A nanobody against a DUF1127 domain-containing protein from Roseovarius

A glutamate sits in the middle of this site, on a helix, with an arginine one turn before it and a leucine right beside it. More leucines and acidic side chains lie nearby. The target is a DUF1127 domain-containing protein from Roseovarius, and the binder is a nanobody. Nothing here is measured in a laboratory: every structure and binding effect is a computational prediction.

Target sequence: MAIAVDTRRATAHHLSEDLSVAVYAAVQRVVNYRAYRRTIRELSELSSYDLADLGLHRSEIRRVAHESVYGTRP

Starting nanobody: DVQLVESGGGLVQPGGSLRLSCAASESISPLAMMAWYRQGPGEQRELVAVIPGPSTTLYADSVKGRFTISRDNAKNMVYLLMSNLRPEDTAVYYCNRGRNGPWGQGTQVTVSS

Here is the predicted structure of the unmutated complex.
């Protein structure tokens, strides 16, 4: 009786929360991927002199871009 | 087009500190690359600090550990905090998005013993 009602209410509440979290996560994945690709593009436009000033070779751009967007987890 | 105006430069003794500011005329995306360059007397303009994305900073070896780049997106500001300044840091400092777009007038930093 009470268990069945609580289960339906809790299930509906968790589904709404799960959908909100899933939408947020999907949007965040798209935002992160675009930021990653833009960071690659922007760093790739730096001259070899600018990259050398940063202590970087052009081959490191992808790693740095990835760390910039994905490497700082809470 | 976004206009960038540098300020905060001045004359300082070796070992001193300064904070440079870069004011943007419009909101800058938190994802946009922002950078500080400098040009000393008779030298080519060099990159000293960059924020290539939302949370990572990169520095020239000559300034690592002494300079800090940061941004405040709510104020449309980018900063360069310079500590333990040396005469070799004497230059006009410029804020830009990499080398894209027009350069501002810059802000002069003079470190004199």
């Amino acid at each position: 009786m009470a268990i069945a009602v609580d289960t339906r209410r809790a299930t509906a509440h968790h589904l709404s929360e799960d959908l909100s979290v899933a939408v947020y996560a999907a949007v965040q994945r798209v935002v992160n991927y675009r930021a990653y690709r833009r960071t690659i593009r922007e760093l790739s436009e730096l001259s070899s002199y600018d990259l050398a000033d940063l202590g970087l070779h052009r081959s490191e751009i992808r790693r740095v871009a990835h760390e910039s967007v994905y490497g700082t987890r809470p | 087009d976004v206009q960038l105006v540098e300020s905060g430069g001045g004359l300082v003794q070796p070992g001193g500190s300064l904070r440079l500011s870069c004011a943007a005329s419009e909101s800058i995306s938190p994802l946009a690359m922002m950078a500080w360059y400098r040009q000393g007397p008779g030298e080519q303009r060099e990159l000293v600090a960059v924020i290539p994305g939302p949370s990572t900073t990169l520095y020239a070896d000559s300034v690592k550990g002494r300079f800090t780049i940061s941004r405040d997106n709510a104020k449309n500001m980018v900063y360069l905090l310079m500590s333990n300044l040396r005469p070799e840091d004497t230059a006009v400092y410029y804020c830009n998005r990499g080398r894209n777009g027009p350069w501002g007038q810059g802000t002069q930093v003079t470190v004199s013993s």

Residues are numbered sequentially along each chain, not by an antibody convention. The central glutamate is target E42. At the start, the binder's CDR1 loop meets target A35, E42 and L46, CDR2 reaches T39, L43, L54 and S68, and the framework and CDR3 both touch D50. All edits are to the binder, and each variant is compared with the current lead, initially the starting nanobody.

Variant 1. Binder M33, in CDR1, packs against target E42 and L46, and its backbone hydrogen-bonds to E42. What does M33K do?

Prediction: The edit is expected to help, and it enters the current lead. Lysine keeps the packing and adds salt bridges to target E42 and E45, although binder L31 leaves target A35. Its long carbon chain probably stands in for methionine while its charged tip suits the acidic surroundings.

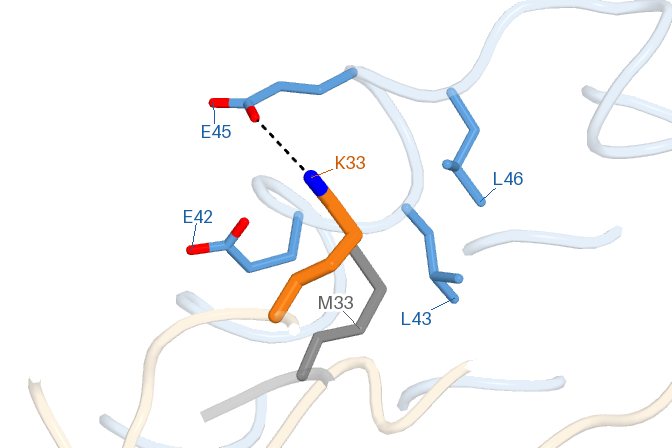
M33K beside target E42, E45 and L46, with the old side chain in gray, the new one in orange and target residues in blue. Each close-up shows one of several predicted models, with close polar atoms joined by dashes; the text goes by what most predictions agree on, which may be fewer bonds.

Variant 2. Binder L31 in CDR1 now rests against target R38, and L58 in CDR2 against target L54 and V64. How does L31N+L58D fare?

Prediction: It scores far below the current lead and is dropped. No reliable binding arrangement emerges. Placing aspartate against hydrophobic side chains is plausibly costly, but either edit could be responsible.

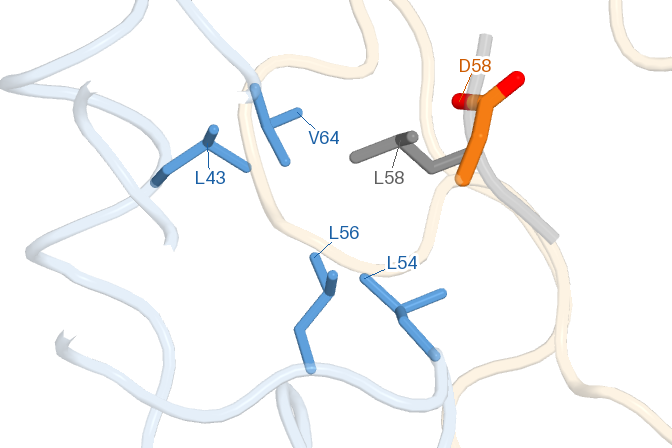
L58D near target L43, L54, L56 and V64, with the variant laid onto the earlier pose.

Variant 3. The ring of binder P52, in CDR2, lies against target T39 and L43. What follows from P52A?

Prediction: Predicted affinity rises, and A52 joins K33 in the current lead. Alanine touches only L43, but binder G53 gains a backbone hydrogen bond to target E42, and binder T56 packs against and hydrogen-bonds to target T39. The K33 salt bridge to E42 and the contact of binder V50 with target L54 disappear. Removing the ring may let the loop settle better against the helix.

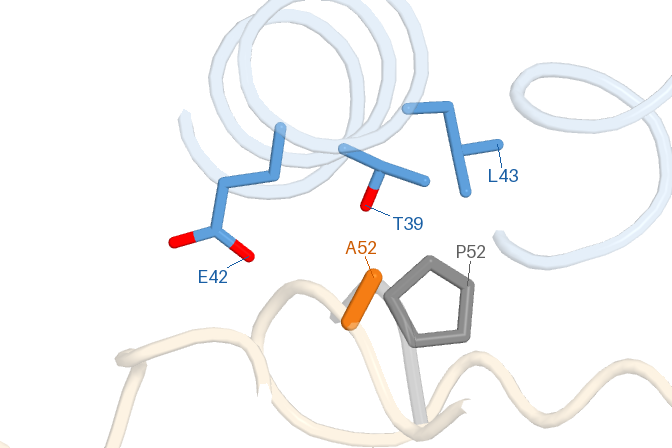
P52A beside target T39, E42 and L43.

Variant 4. Binder S29, in CDR1, only grazes target R38. Does S29F make a difference?

Prediction: The edit is predicted to be tolerated, with no clear gain, and is not kept. Phenylalanine packs against R38, but the hydrogen bonds just gained by binder G53 and T56 are lost. The changes may cancel.

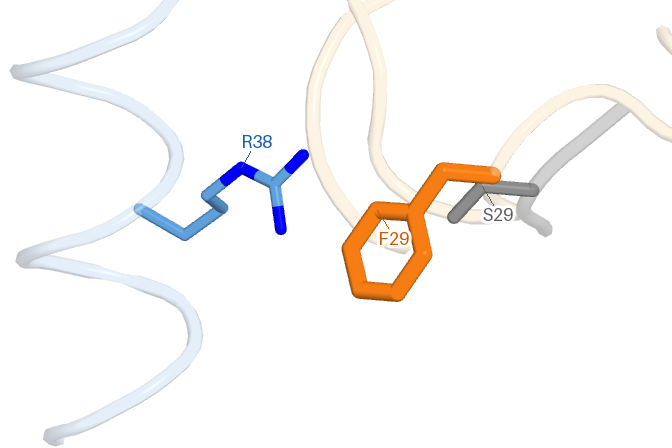
S29F beside target R38.

Variant 5. Binder P54, in CDR2, sits against target A35. What happens with P54S?

Prediction: Predicted affinity falls sharply, so proline stays. Serine hydrogen-bonds to target E42 through both backbone and side chain. However, binder A52 leaves target L43, and binder R99 loses its salt bridges to target D50 and D53. Giving up the nonpolar contact with A35 may shift the binder, at a cost the new bonds do not repay.

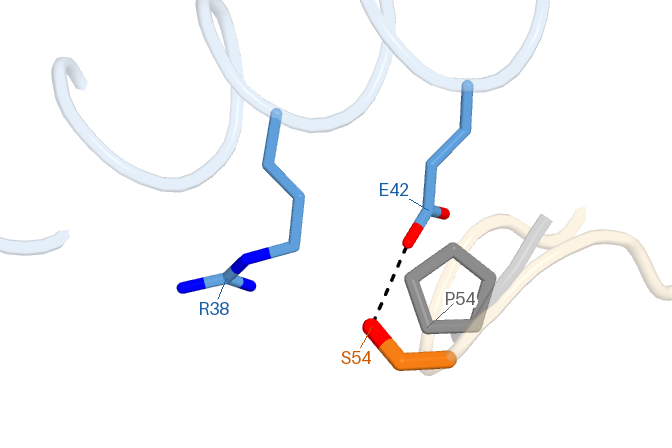
P54S near target R38 and E42, with the old binder laid onto the new pose.

Variant 6. Binder A32, in CDR1, scarcely reaches target R38 and E42, while G53 in CDR2 bonds to E42 through its backbone. Where does A32G+G53S land?

Prediction: It scores about level with the current lead, and neither edit is kept. G32 remains marginal. S53 packs against target R38 and hydrogen-bonds to T39 and E42, while binder A52 loses target L43. A small side chain seems to fit at 53, at least alongside G32.

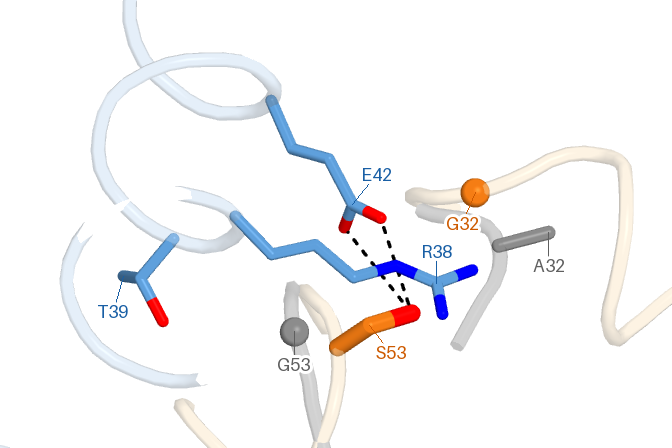
G53S and A32G near target R38, T39 and E42.

Variant 7. Binder L58 now nestles among target L43, L54 and V64. How does this patch respond to L58Y?

Prediction: The edit is predicted to destabilize the complex severely and is discarded. Tyrosine keeps L54 and V64 and reaches target L56, but loses L43. The hydrogen bond from binder T56 to target T39 also goes. A long, flat ring with a polar tip probably fits this patch poorly.

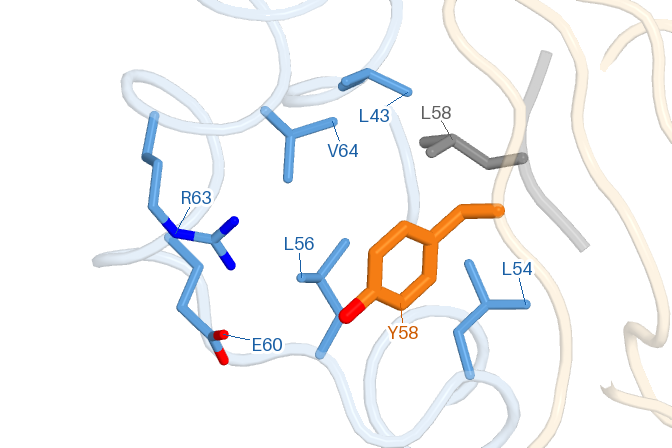
L58Y near target L43, L54, L56 and V64.

Variant 8. With binder L58 again touching target L43, L54 and V64, what about L58I?

Prediction: Predicted affinity is essentially unchanged, and leucine stays. Isoleucine retains all these partners and adds target L56. Together with the tyrosine result, this suggests that the patch suits an aliphatic side chain of leucine's size, wherever it branches.

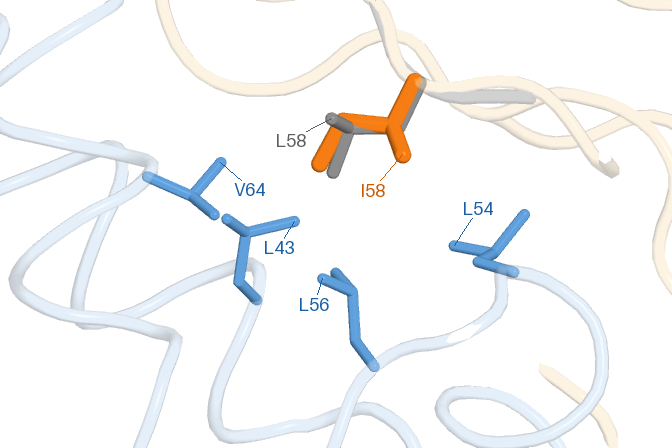
L58I among target L43, L54, L56 and V64.

Variant 9. Binder L31 packs against target R38 and bonds to it through the backbone, while binder A52 touches target L43. What comes of L31R+A52Y?

Prediction: The pair is predicted to be highly damaging and is set aside. The binder finds no dependable position on the target. Arginine may repel R38, and tyrosine may crowd the helix, but this variant cannot separate the two.

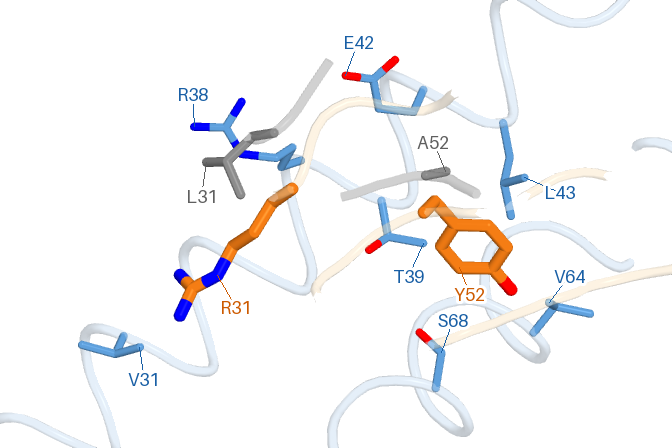
A52Y and L31R near target R38, T39, E42 and L43.

Variant 10. Binder P54 touches target A35, and R99 in CDR3 packs against target D50 and forms salt bridges with D50 and D53. How does P54F+R99K compare?

Prediction: It is expected neither to help nor to hurt, so the current lead stands. Phenylalanine preserves the A35 contact. Lysine loses the salt bridges and merely brushes target E45, and binder A52 leaves target L43. Those bridges may be dispensable, unless F54 is compensating for them.

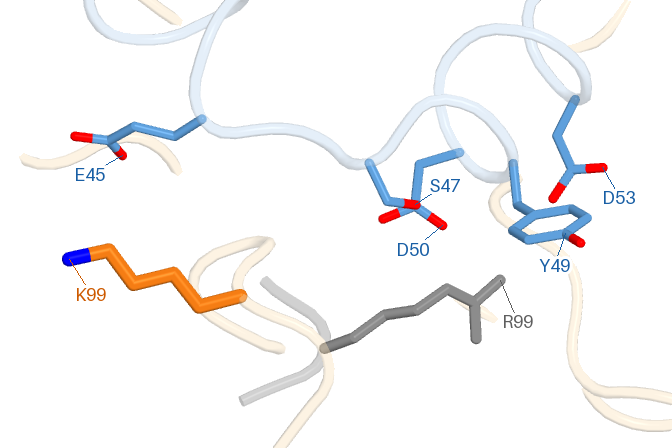
R99K near target E45, D50 and D53.

Variant 11. Binder Y59, in CDR2, makes only glancing contact with target L54. What is the effect of Y59F?

Prediction: The edit is predicted to be tolerated without benefit, and it is not adopted. Phenylalanine is just as peripheral, so the hydroxyl probably contributes little to the interface.

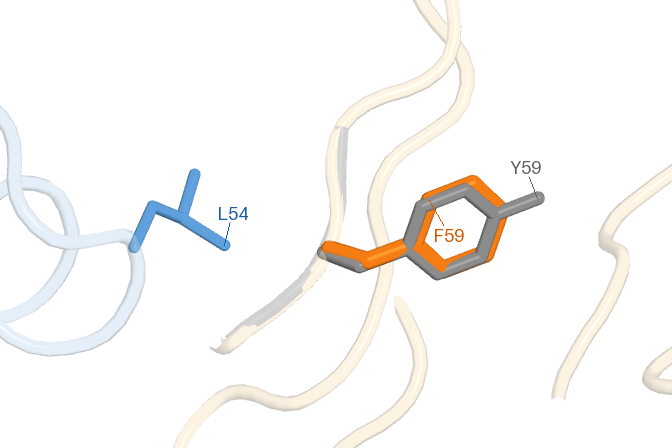
Y59F near target L54.

Variant 12. Binder G53 meets target E42 through a backbone hydrogen bond. What does G53H bring?

Prediction: This variant scores far below the current lead, and glycine remains. The backbone at 53 still bonds to E42 and adds target T39, yet binder A52 loses target L43. That contact also vanishes in variants 6 and 10 without a net penalty, so the contacts alone do not explain the drop. The ring may be too bulky for this turn.

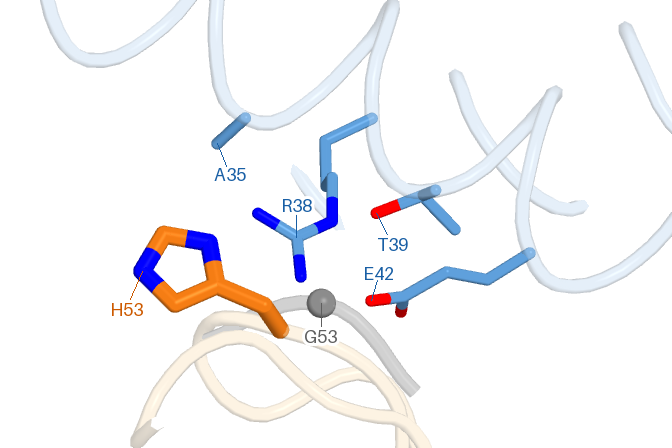
G53H near target A35, R38, T39 and E42.

Variant 13. Binder A52 has target L43 as its only partner. Does A52V change matters?

Prediction: Predicted affinity holds about steady, and alanine is retained. Valine packs against target T39, E42 and L43, and binder K33 regains its salt bridge to E42. In exchange, binder G53 and T56 lose their hydrogen bonds to E42 and T39, and P54 leaves A35. The extra bulk seems to trade contacts with its neighbors.

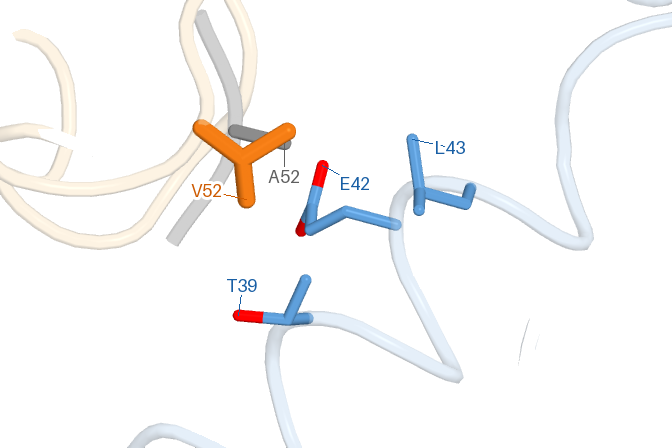
A52V beside target T39, E42 and L43.

Variant 14. Return to binder G53 and its backbone bond to target E42. How does G53Y behave?

Prediction: The edit is expected to hurt badly and is left behind. Tyrosine packs against target A35 and R38, its backbone bond switches from E42 to T39, and binder A52 again loses L43. As with histidine, a ring here probably distorts the loop's fit.

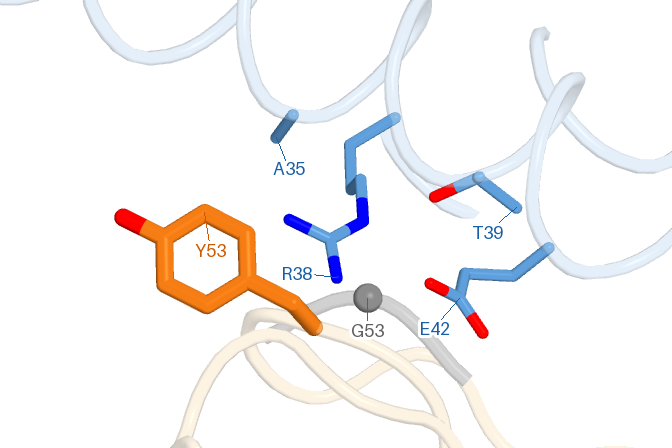
G53Y near target A35, R38, T39 and E42.

Variant 15. Binder A32 lies at the fringe of target R38 and E42, and binder R99 forms salt bridges with target D50 and D53. What does A32G+R99Y do?

Prediction: The pair is predicted to stabilize the complex, and both edits enter the current lead. G32 only skims E42, and Y99 has no lasting target contact. Binder K33 gains packing against target E45, while framework R71 comes close to the like-charged target R38. These contacts do not readily explain the gain, and since neither edit is tried alone, neither can take the credit.

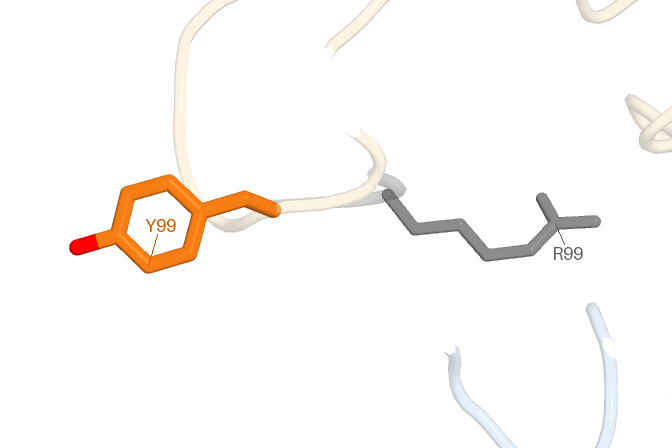
R99Y, with the old binder laid onto the new pose and no target residue close enough to be drawn.

Variant 16. Binder P54 still rests on target A35. What is the result of P54T?

Prediction: Predicted affinity falls steeply, and the edit is not kept. No trustworthy arrangement of the complex appears. Serine and threonine both fare poorly here, whereas phenylalanine is tolerated alongside R99K, so nonpolar character may matter more than proline's rigidity.

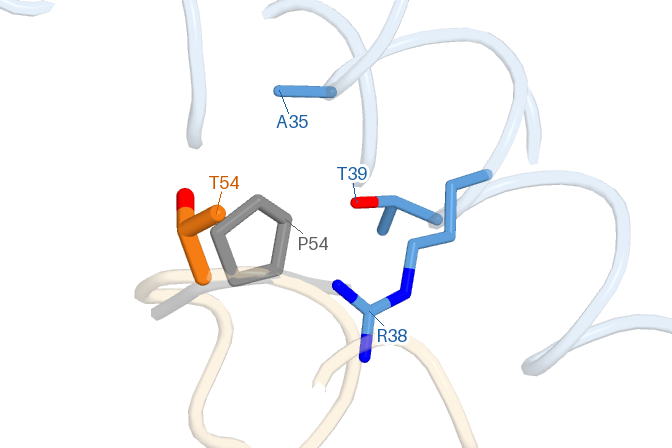
P54T near target A35, R38 and T39, with the variant laid onto the earlier pose.

The best design overall is variant 15, which carries A32G+M33K+P52A+R99Y. It is predicted to bind far better than the starting nanobody, though its modelled interface is only moderately confident.

Final nanobody: DVQLVESGGGLVQPGGSLRLSCAASESISPLGKMAWYRQGPGEQRELVAVIAGPSTTLYADSVKGRFTISRDNAKNMVYLLMSNLRPEDTAVYYCNRGYNGPWGQGTQVTVSS

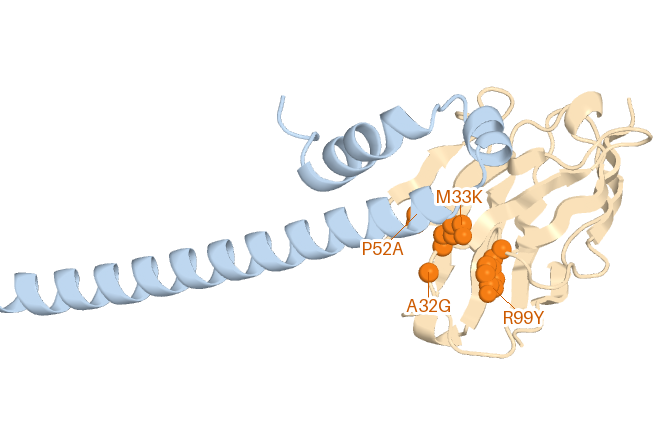
The whole final complex, with the target in pale blue, the binder in pale orange and side chains that differ from the start as orange spheres.

What, then, does this target want? The predictions favor a long, positive side chain at binder 33, lying across target E42 and L46 and pairing with E45. In CDR2 they favor alanine or valine at 52 against target L43, and glycine or perhaps serine at 53 beside E42. Position 54 does best with a nonpolar residue against target A35, and 58 with leucine or isoleucine among target L43, L54 and V64.

Binder T56, bonding to target T39 and S68, and framework Y37 and L47, around target D50 to L54, also carry the modelled interface, though none is varied here. Salt bridges from position 99 appear unnecessary. The predictions argue against aromatic rings at 53, serine or threonine at 54 and tyrosine at 58, and against the pairs L31N+L58D and L31R+A52Y.